The target is a universal stress protein from Pseudomonadota.

Target sequence: MFKHILVATDGSPVAAVATRTAVELAKACGAALTALHVIEPFHATAYGKFMLPSSEAVYLHHARLEAVRYLGDVEEAATVAGVTCTTSYEAGAPVHQVIEEAAQERHCDLIVVGSHGRRGLQRLLLGSVAQKLLLTATLPVLVCRAPHGTS

Starting minibinder sequence: EELFELFMGLGKSPIIEIDADGDILEQKPGKNEIKKDEEQKRKQILAVELTANVIAFLIADRRGNKKKRKKYAKKIKEILKEIEKELEEEEQ

Here is the predicted structure of the unmutated complex.
Amino acid sequence: MFKHILVATDGSPVAAVATRTAVELAKACGAALTALHVIEPFHATAYGKFMLPSSEAVYLHHARLEAVRYLGDVEEAATVAGVTCTTSYEAGAPVHQVIEEAAQERHCDLIVVGSHGRRGLQRLLLGSVAQKLLLTATLPVLVCRAPHGTS
Amino acid sequence: EELFELFMGLGKSPIIEIDADGDILEQKPGKNEIKKDEEQKRKQILAVELTANVIAFLIADRRGNKKKRKKYAKKIKEILKEIEKELEEEEQ
Repeated sequence: MFKHILVATDGSPVAAVATRTAVELAKACGAALTALHVIEPFHATAYGKFMLPSSEAVYLHHARLEAVRYLGDVEEAATVAGVTCTTSYEAGAPVHQVIEEAAQERHCDLIVVGSHGRRGLQRLLLGSVAQKLLLTATLPVLVCRAPHGTS
Repeated sequence: EELFELFMGLGKSPIIEIDADGDILEQKPGKNEIKKDEEQKRKQILAVELTANVIAFLIADRRGNKKKRKKYAKKIKEILKEIEKELEEEEQ
């Protein structure tokens, strides 16, 4: 059914749900998995518009360290399940476009994302990345929601 | 396989949302033109439903949830019957 699944992760609990789902699907389909983390440019963050340029270098250094950690979590889950996984992090904005372009460049046939990001507003049905993917993506998009904690 | 890929192409970017338990919350055609004719809309809807229910079935199967696996297997069979009916009517 699917041959190459892309899962985007930002290290959030919702992204962990998306990762589990993507790994499960990849195993069931015999698909390869690409794990992607998008690093937003410093100037695109809420803080970057008002901070000194020297803060950008510190920001990017820590962002890359976090990217390696987040992608490592996905790679470990894939390895445990026996799923072939390639990891990548890419800097760019807007995030949904980076995801779409990565999926096209790698010939993915499914994009898997969480409903919200690390700083998403829980009162919204969907975070901004998921909303924009649903409007603009040319590939199937699977949106995974976190548990409510009561069910 | 060829049938499934054909319907997927008609629906461009099906939108599927699932909850943490693997149940379907949303299944819509992707970026869809409002003025598609009724036949194209029906084919697109069937393709999205098939995709969503196959995903839900595979998740339920991987998780060992026999009740959900059976539920979505039944829905898949119903959707496939509808697709076969549509294709046979077009050939006549």

All structures and outcomes here are computed predictions, not laboratory measurements.

Is Leu25Phe likely to strengthen binding? Binder Leu25, on the second strand, rests against target Arg145. Yes, predicted binding improves, and this variant becomes the template, the design that further substitutions build on. Phenylalanine still meets Arg145, perhaps favorably because aromatic rings suit arginine, and binder Lys31 gains contact with target Leu135.

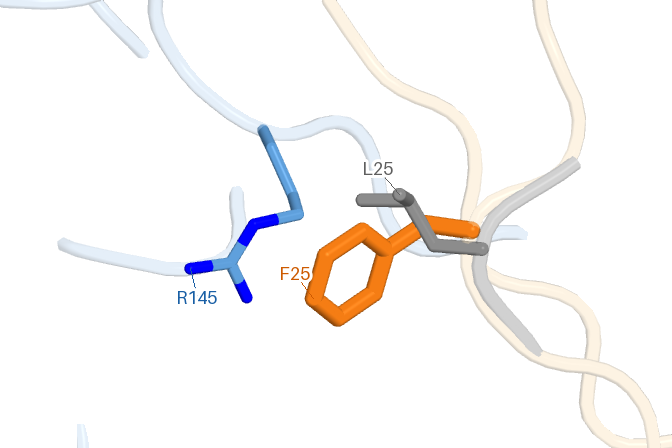
Leu25Phe beside target Arg145, with the old side chain gray, the new one orange and the target blue. These views use one predicted model apiece and draw its polar contacts as dashes; only those that persist from model to model count as bonds in the text.

On a budget reserved for improvements, does Pro14Ala qualify? Pro14, on the binder's first strand, touches target Pro140 and shares a backbone hydrogen bond with Val141. It qualifies: predicted binding rises, and the template takes Ala14. The backbone bond survives while the Pro140 contact fades. Removing proline's rigid ring may let the strand settle more comfortably.

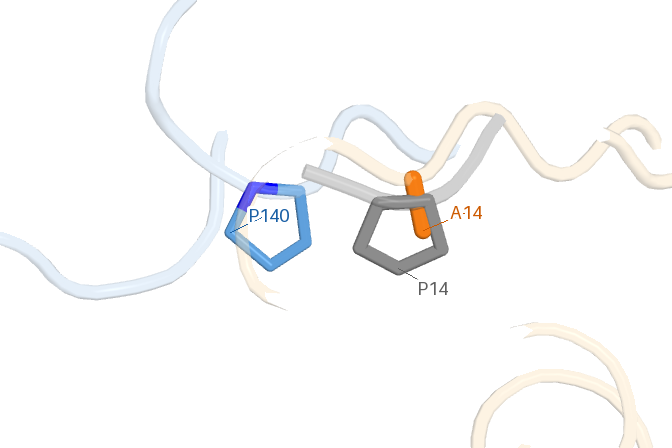
Pro14Ala next to target Pro140.

Would I regret ordering Leu58Ala? Leu58, on the binder's second helix, lies against target Leu25 and Ala28. Not really: predicted binding is about the same, and the template keeps leucine. Alanine only grazes those residues, suggesting that bulk here contributes little.

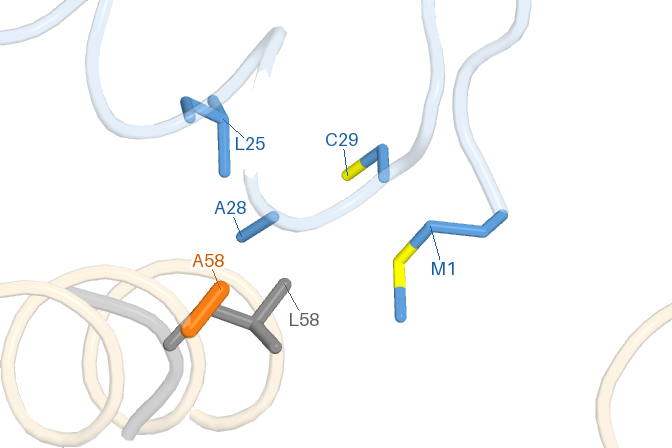
Leu58Ala among target Met1, Leu25, Ala28 and Cys29.

Does Glu17Asp strengthen the binder's hold? Its first-strand Glu17 touches target Leu126 and Val143 and forms a salt bridge with Arg145. No, the modelled hold weakens, so glutamate stays. Aspartate keeps the salt bridge and leans on Arg145, but loses both hydrophobic neighbors. Reach therefore seems to matter even when charge is preserved.

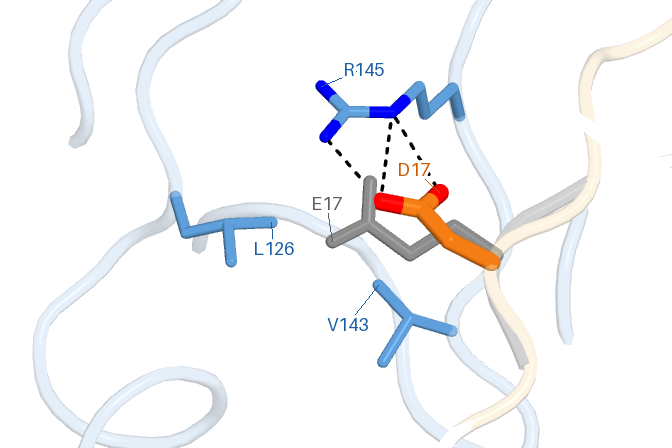
Glu17Asp with target Leu126, Val143 and Arg145.

Is the binder worse than the template after Ala20Leu and Arg63His? Its loop residue Ala20 touches target Pro147, while its second-helix Arg63 forms a salt bridge with target Glu24 near the like-charged Arg20. Yes, it is predicted to bind far worse, and both are dropped. No reliable bound arrangement emerges. Crowding in the loop or loss of the salt bridge could be responsible.

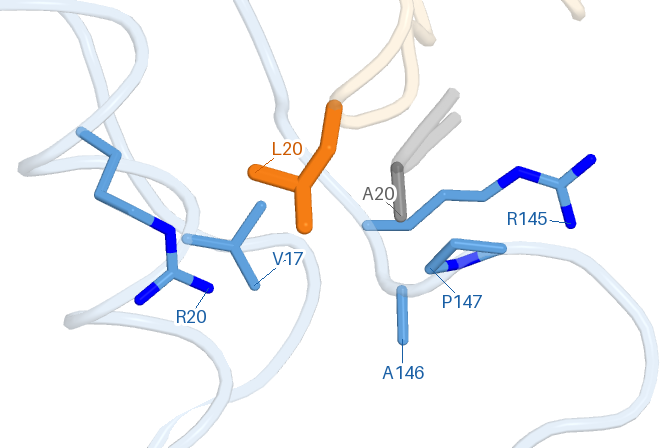
Ala20Leu with nearby target residues, including Arg145, Ala146 and Pro147.

Are Ile18Tyr and Val54His likely to strengthen binding? Binder Ile18 nestles against target Leu142 and Cys144, its backbone bonded to Val143 and Arg145; binder Val54, on the second helix, touches target Met1. No, predicted binding falls sharply, and neither is kept. The binder cannot be placed with confidence. Larger, more polar rings may fit these hydrophobic spots poorly, though this trial cannot separate their effects.

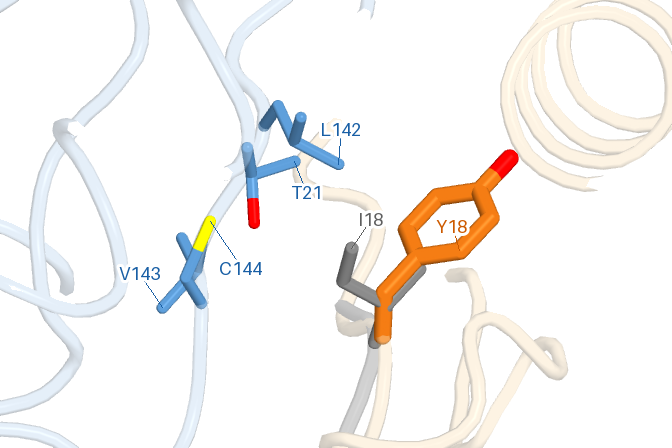
Ile18Tyr with target Thr21, Leu142, Val143 and Cys144.

If I can pay only for better binders, does Lys31Arg qualify? Lys31, in a binder loop, brushes target Leu134 and Leu135. It doesn't: predicted binding is flat, and the template stands. Arginine sits more closely against Leu135, but one long, positive side chain apparently serves as well as the other.

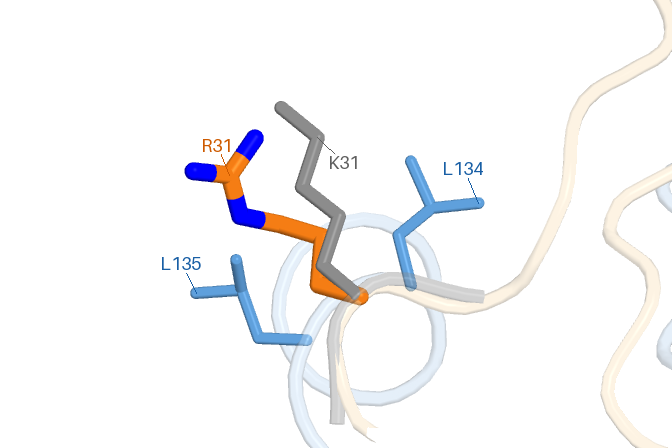
Lys31Arg beside target Leu134 and Leu135.

Is Ile59Phe an order I would regret? Ile59, on the binder's second helix, meets Thr21 and Leu25 on a target helix. Probably: predicted binding worsens, so it is set aside. Phenylalanine also reaches target Glu24, but binder Ile55 and Leu58 lose contact with target Leu25, and Ile55 with target Leu142. The ring may prop the helices apart.

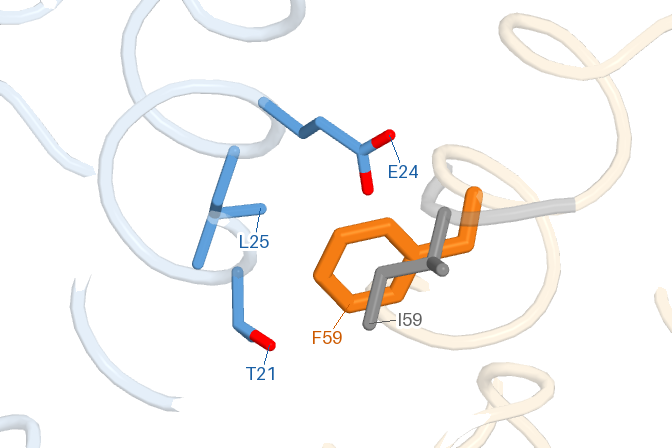
Ile59Phe facing target Thr21, Glu24 and Leu25.

Do Lys12His and Ile59Leu tighten the binder's grip? Its first-helix Lys12 skims target Thr138, Leu139 and Pro140, while its Ile59 contacts target Thr21 and Leu25. Yes, modelled binding strengthens, and both enter the template. Each keeps the same neighbors, and binder Arg62 loses contact with target Glu24. These contacts do not explain the gain, and neither substitution can be credited alone.

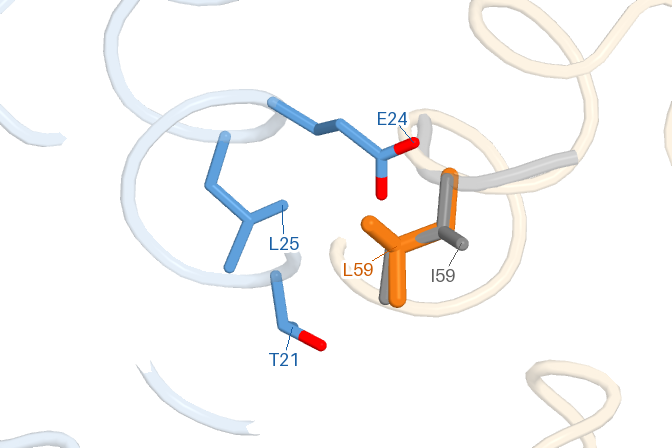
Ile59Leu facing target Thr21, Glu24 and Leu25.

Does Ile16Thr make a worse binder than the template? Binder Ile16 lies against target Leu142 and pairs its backbone with Val141 and Val143. Yes, predicted binding is weaker, so isoleucine stays. Threonine preserves those contacts, while binder Arg62 shifts from target Ala28 to Glu24. A polar hydroxyl probably suits the greasy Leu142 less well.

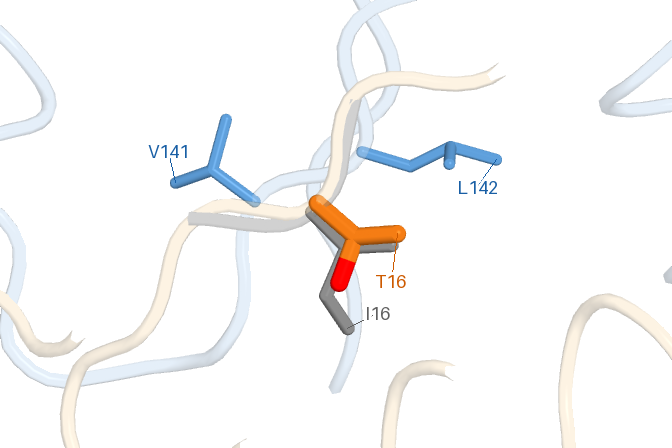
Ile16Thr with target Val141 and Leu142.

Is Lys31Arg likely to help on the current template? Binder Lys31 now touches target Leu134 and Leu135, with a backbone hydrogen bond to Leu134. No, it is predicted to be neutral, and lysine remains. Arginine keeps the bond and the Leu135 contact, but it and binder Lys28 stop resting on Leu134. New contacts from binder Met8 to target Phe2 and binder Leu58 to target Met1 may compensate.

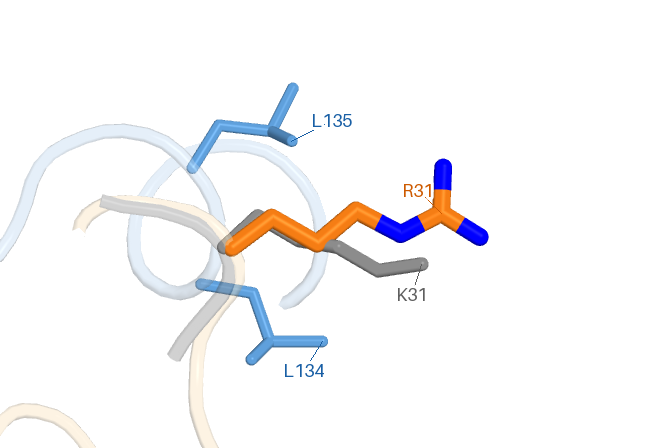
Lys31Arg near target Leu134 and Leu135.

Do Ile16Val and Leu59Asn earn a place in a budget for improvements only? Binder Ile16 pairs with the target strand and touches Leu142; binder Leu59 meets target Thr21 and Leu25. They don't: predicted binding drops steeply, and both are discarded. The modelled complex is too uncertain to read contacts from. Trimming one hydrophobic side chain and making another polar may undermine strand and helix together.

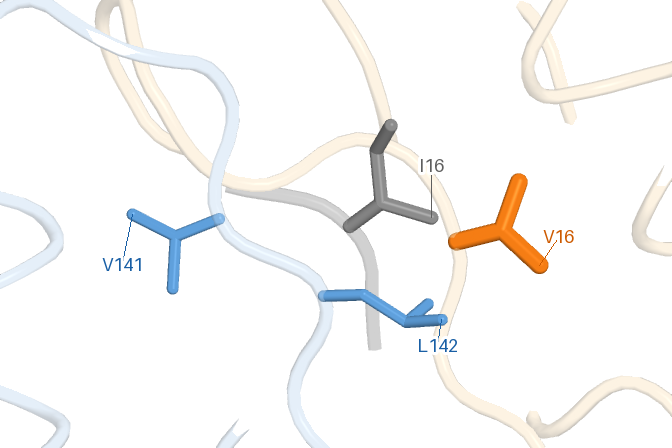
Ile16Val with target Val141 and Leu142.

Would I regret ordering Phe25Leu with Asn32Lys? Binder Phe25 rests on target Arg145, and the binder's loop residue Asn32 on target Thr136. No, predicted binding improves, and the template takes both. The restored leucine still meets Arg145, while lysine reaches target Thr138. Phenylalanine's earlier advantage hints that lysine helps, but no trial isolates it.

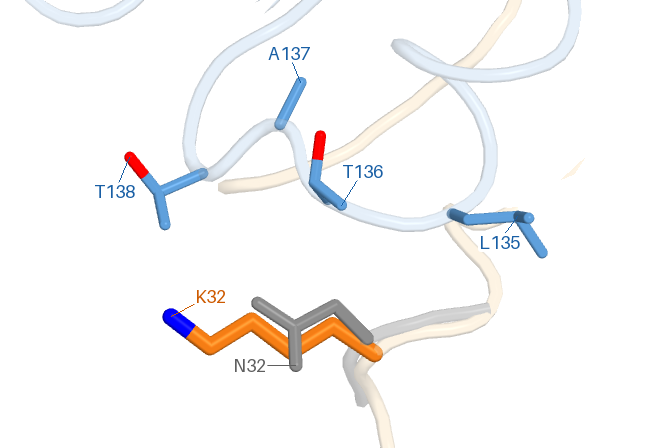
Asn32Lys beside target Leu135, Thr136, Ala137 and Thr138.

Does Arg62Glu strengthen the hold on the target? Arg62, on the binder's second helix, touches target Lys27. No, computed binding stays roughly where it was, and arginine is retained. Glutamate forms a salt bridge with Lys27 but also touches the negative target Glu24, so attraction and repulsion may cancel.

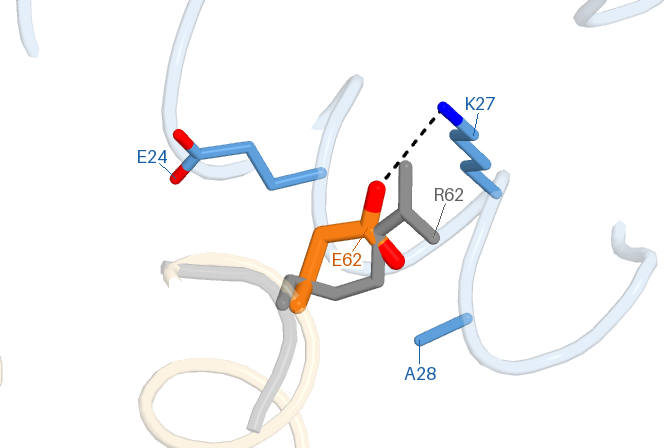
Arg62Glu with target Glu24, Lys27 and Ala28.

Is the binder worse after Glu2Ser? Glu2, at its amino-terminal end, has no lasting contact with the target. No, it is predicted to bind better, and Ser2 joins the template. Serine has no stable partner on the target either, and binder Lys32 loses contact with target Thr138. The contacts leave this gain unexplained.

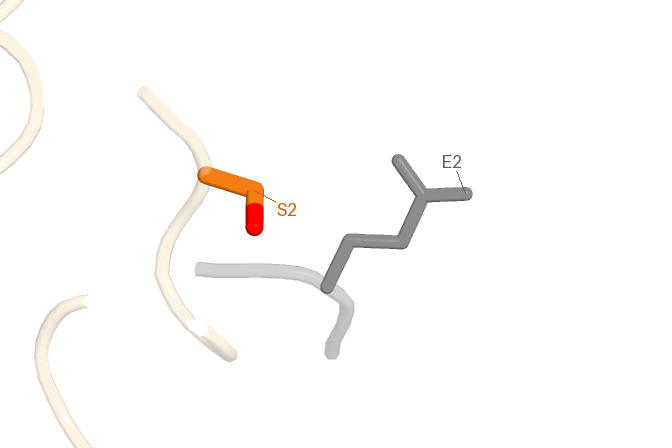
Glu2Ser, with the old binder laid onto the new pose and no target residue close enough to draw.

Is Met8Leu likely to strengthen binding? Met8, on the binder's first helix, does not consistently touch the target. No, the prediction is neutral, and the template is unchanged. Leucine just brushes target Met1, probably too lightly to matter.

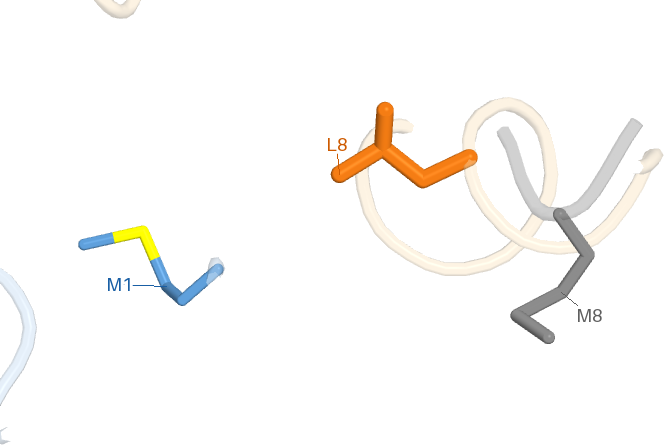
Met8Leu near target Met1.

With money only for stronger binders, should I choose Ser13Lys? Ser13, in the loop before the binder's first strand, lightly touches target Ala137, Thr138 and Leu139. No, predicted binding goes down, and serine stays. Lysine presses against Thr138, but binder Lys31 loses its backbone bond to target Leu134. The longer side chain may nudge the neighboring loops out of position.

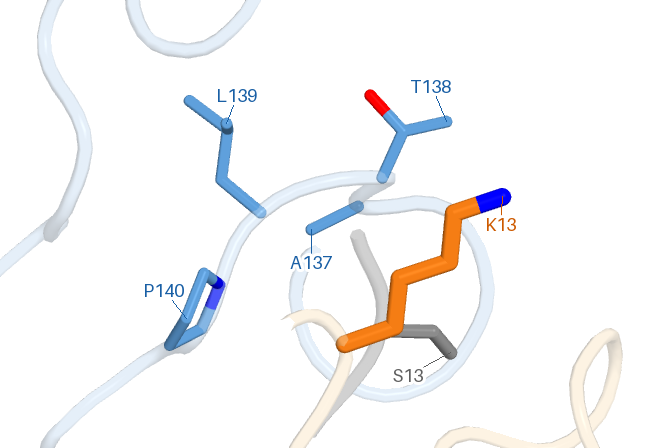
Ser13Lys beside target Ala137, Thr138, Leu139 and Pro140.

Would I regret ordering Arg62Glu on the template that now carries Ser2? Binder Arg62 still touches target Lys27. Not really: predicted binding is essentially unchanged, and the template keeps arginine. Glutamate again bridges to Lys27 and contacts target Glu24, while binder Arg63 no longer sits close to target Arg20. Rearranging these charges seems to bring little net benefit.

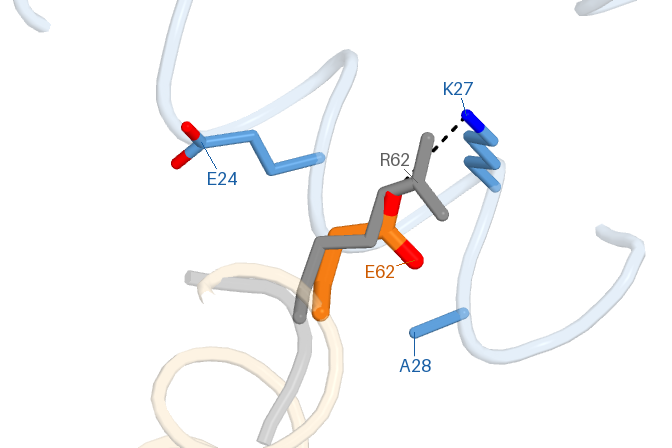
Arg62Glu near target Glu24, Lys27 and Ala28.

The best design carries Glu2Ser, Lys12His, Pro14Ala, Asn32Lys and Ile59Leu. It is predicted to bind far better than the starting design, with a confidently modelled interface.

Final sequence: ESLFELFMGLGHSAIIEIDADGDILEQKPGKKEIKKDEEQKRKQILAVELTANVIAFLLADRRGNKKKRKKYAKKIKEILKEIEKELEEEEQ

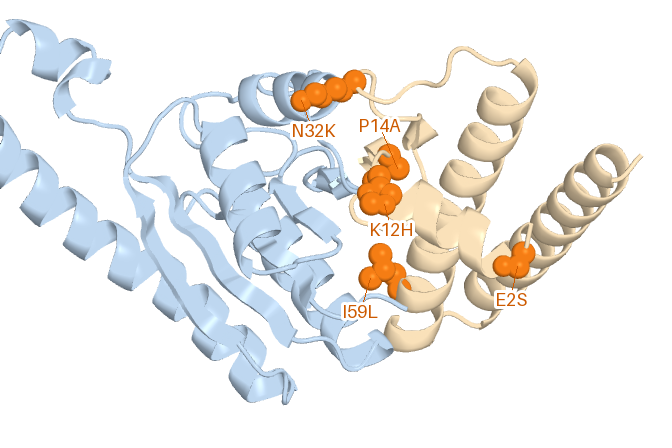
The final complex, with the target pale blue, the binder pale orange and side chains that differ from the start as orange spheres.

The predictions favor a binder whose residues 14 to 18 pair, backbone to backbone, with target Val141 to Arg145. Along that binder strand they prefer alanine to proline at 14, hydrophobic isoleucine at 16, and the reach of glutamate at 17. The binder's second helix covers target Met1, Phe2, Thr21 and Leu25 with aliphatic side chains at 54, 55 and 59, while position 58 tolerates alanine. In the loops, the favored design keeps a small serine at 13, the backbone bond from 31 to target Leu134, and serine at 2.

The predictions argue against polarity at binder position 16, shortening at 17, and bulk at 13 or 59. Leu20 with His63, Tyr18 with His54, and Val16 with Asn59 are strongly disfavored, though only as pairs. An added salt bridge to target Lys27 brings no expected gain, so preserving the strand pairing and the hydrophobic fit beside it comes first.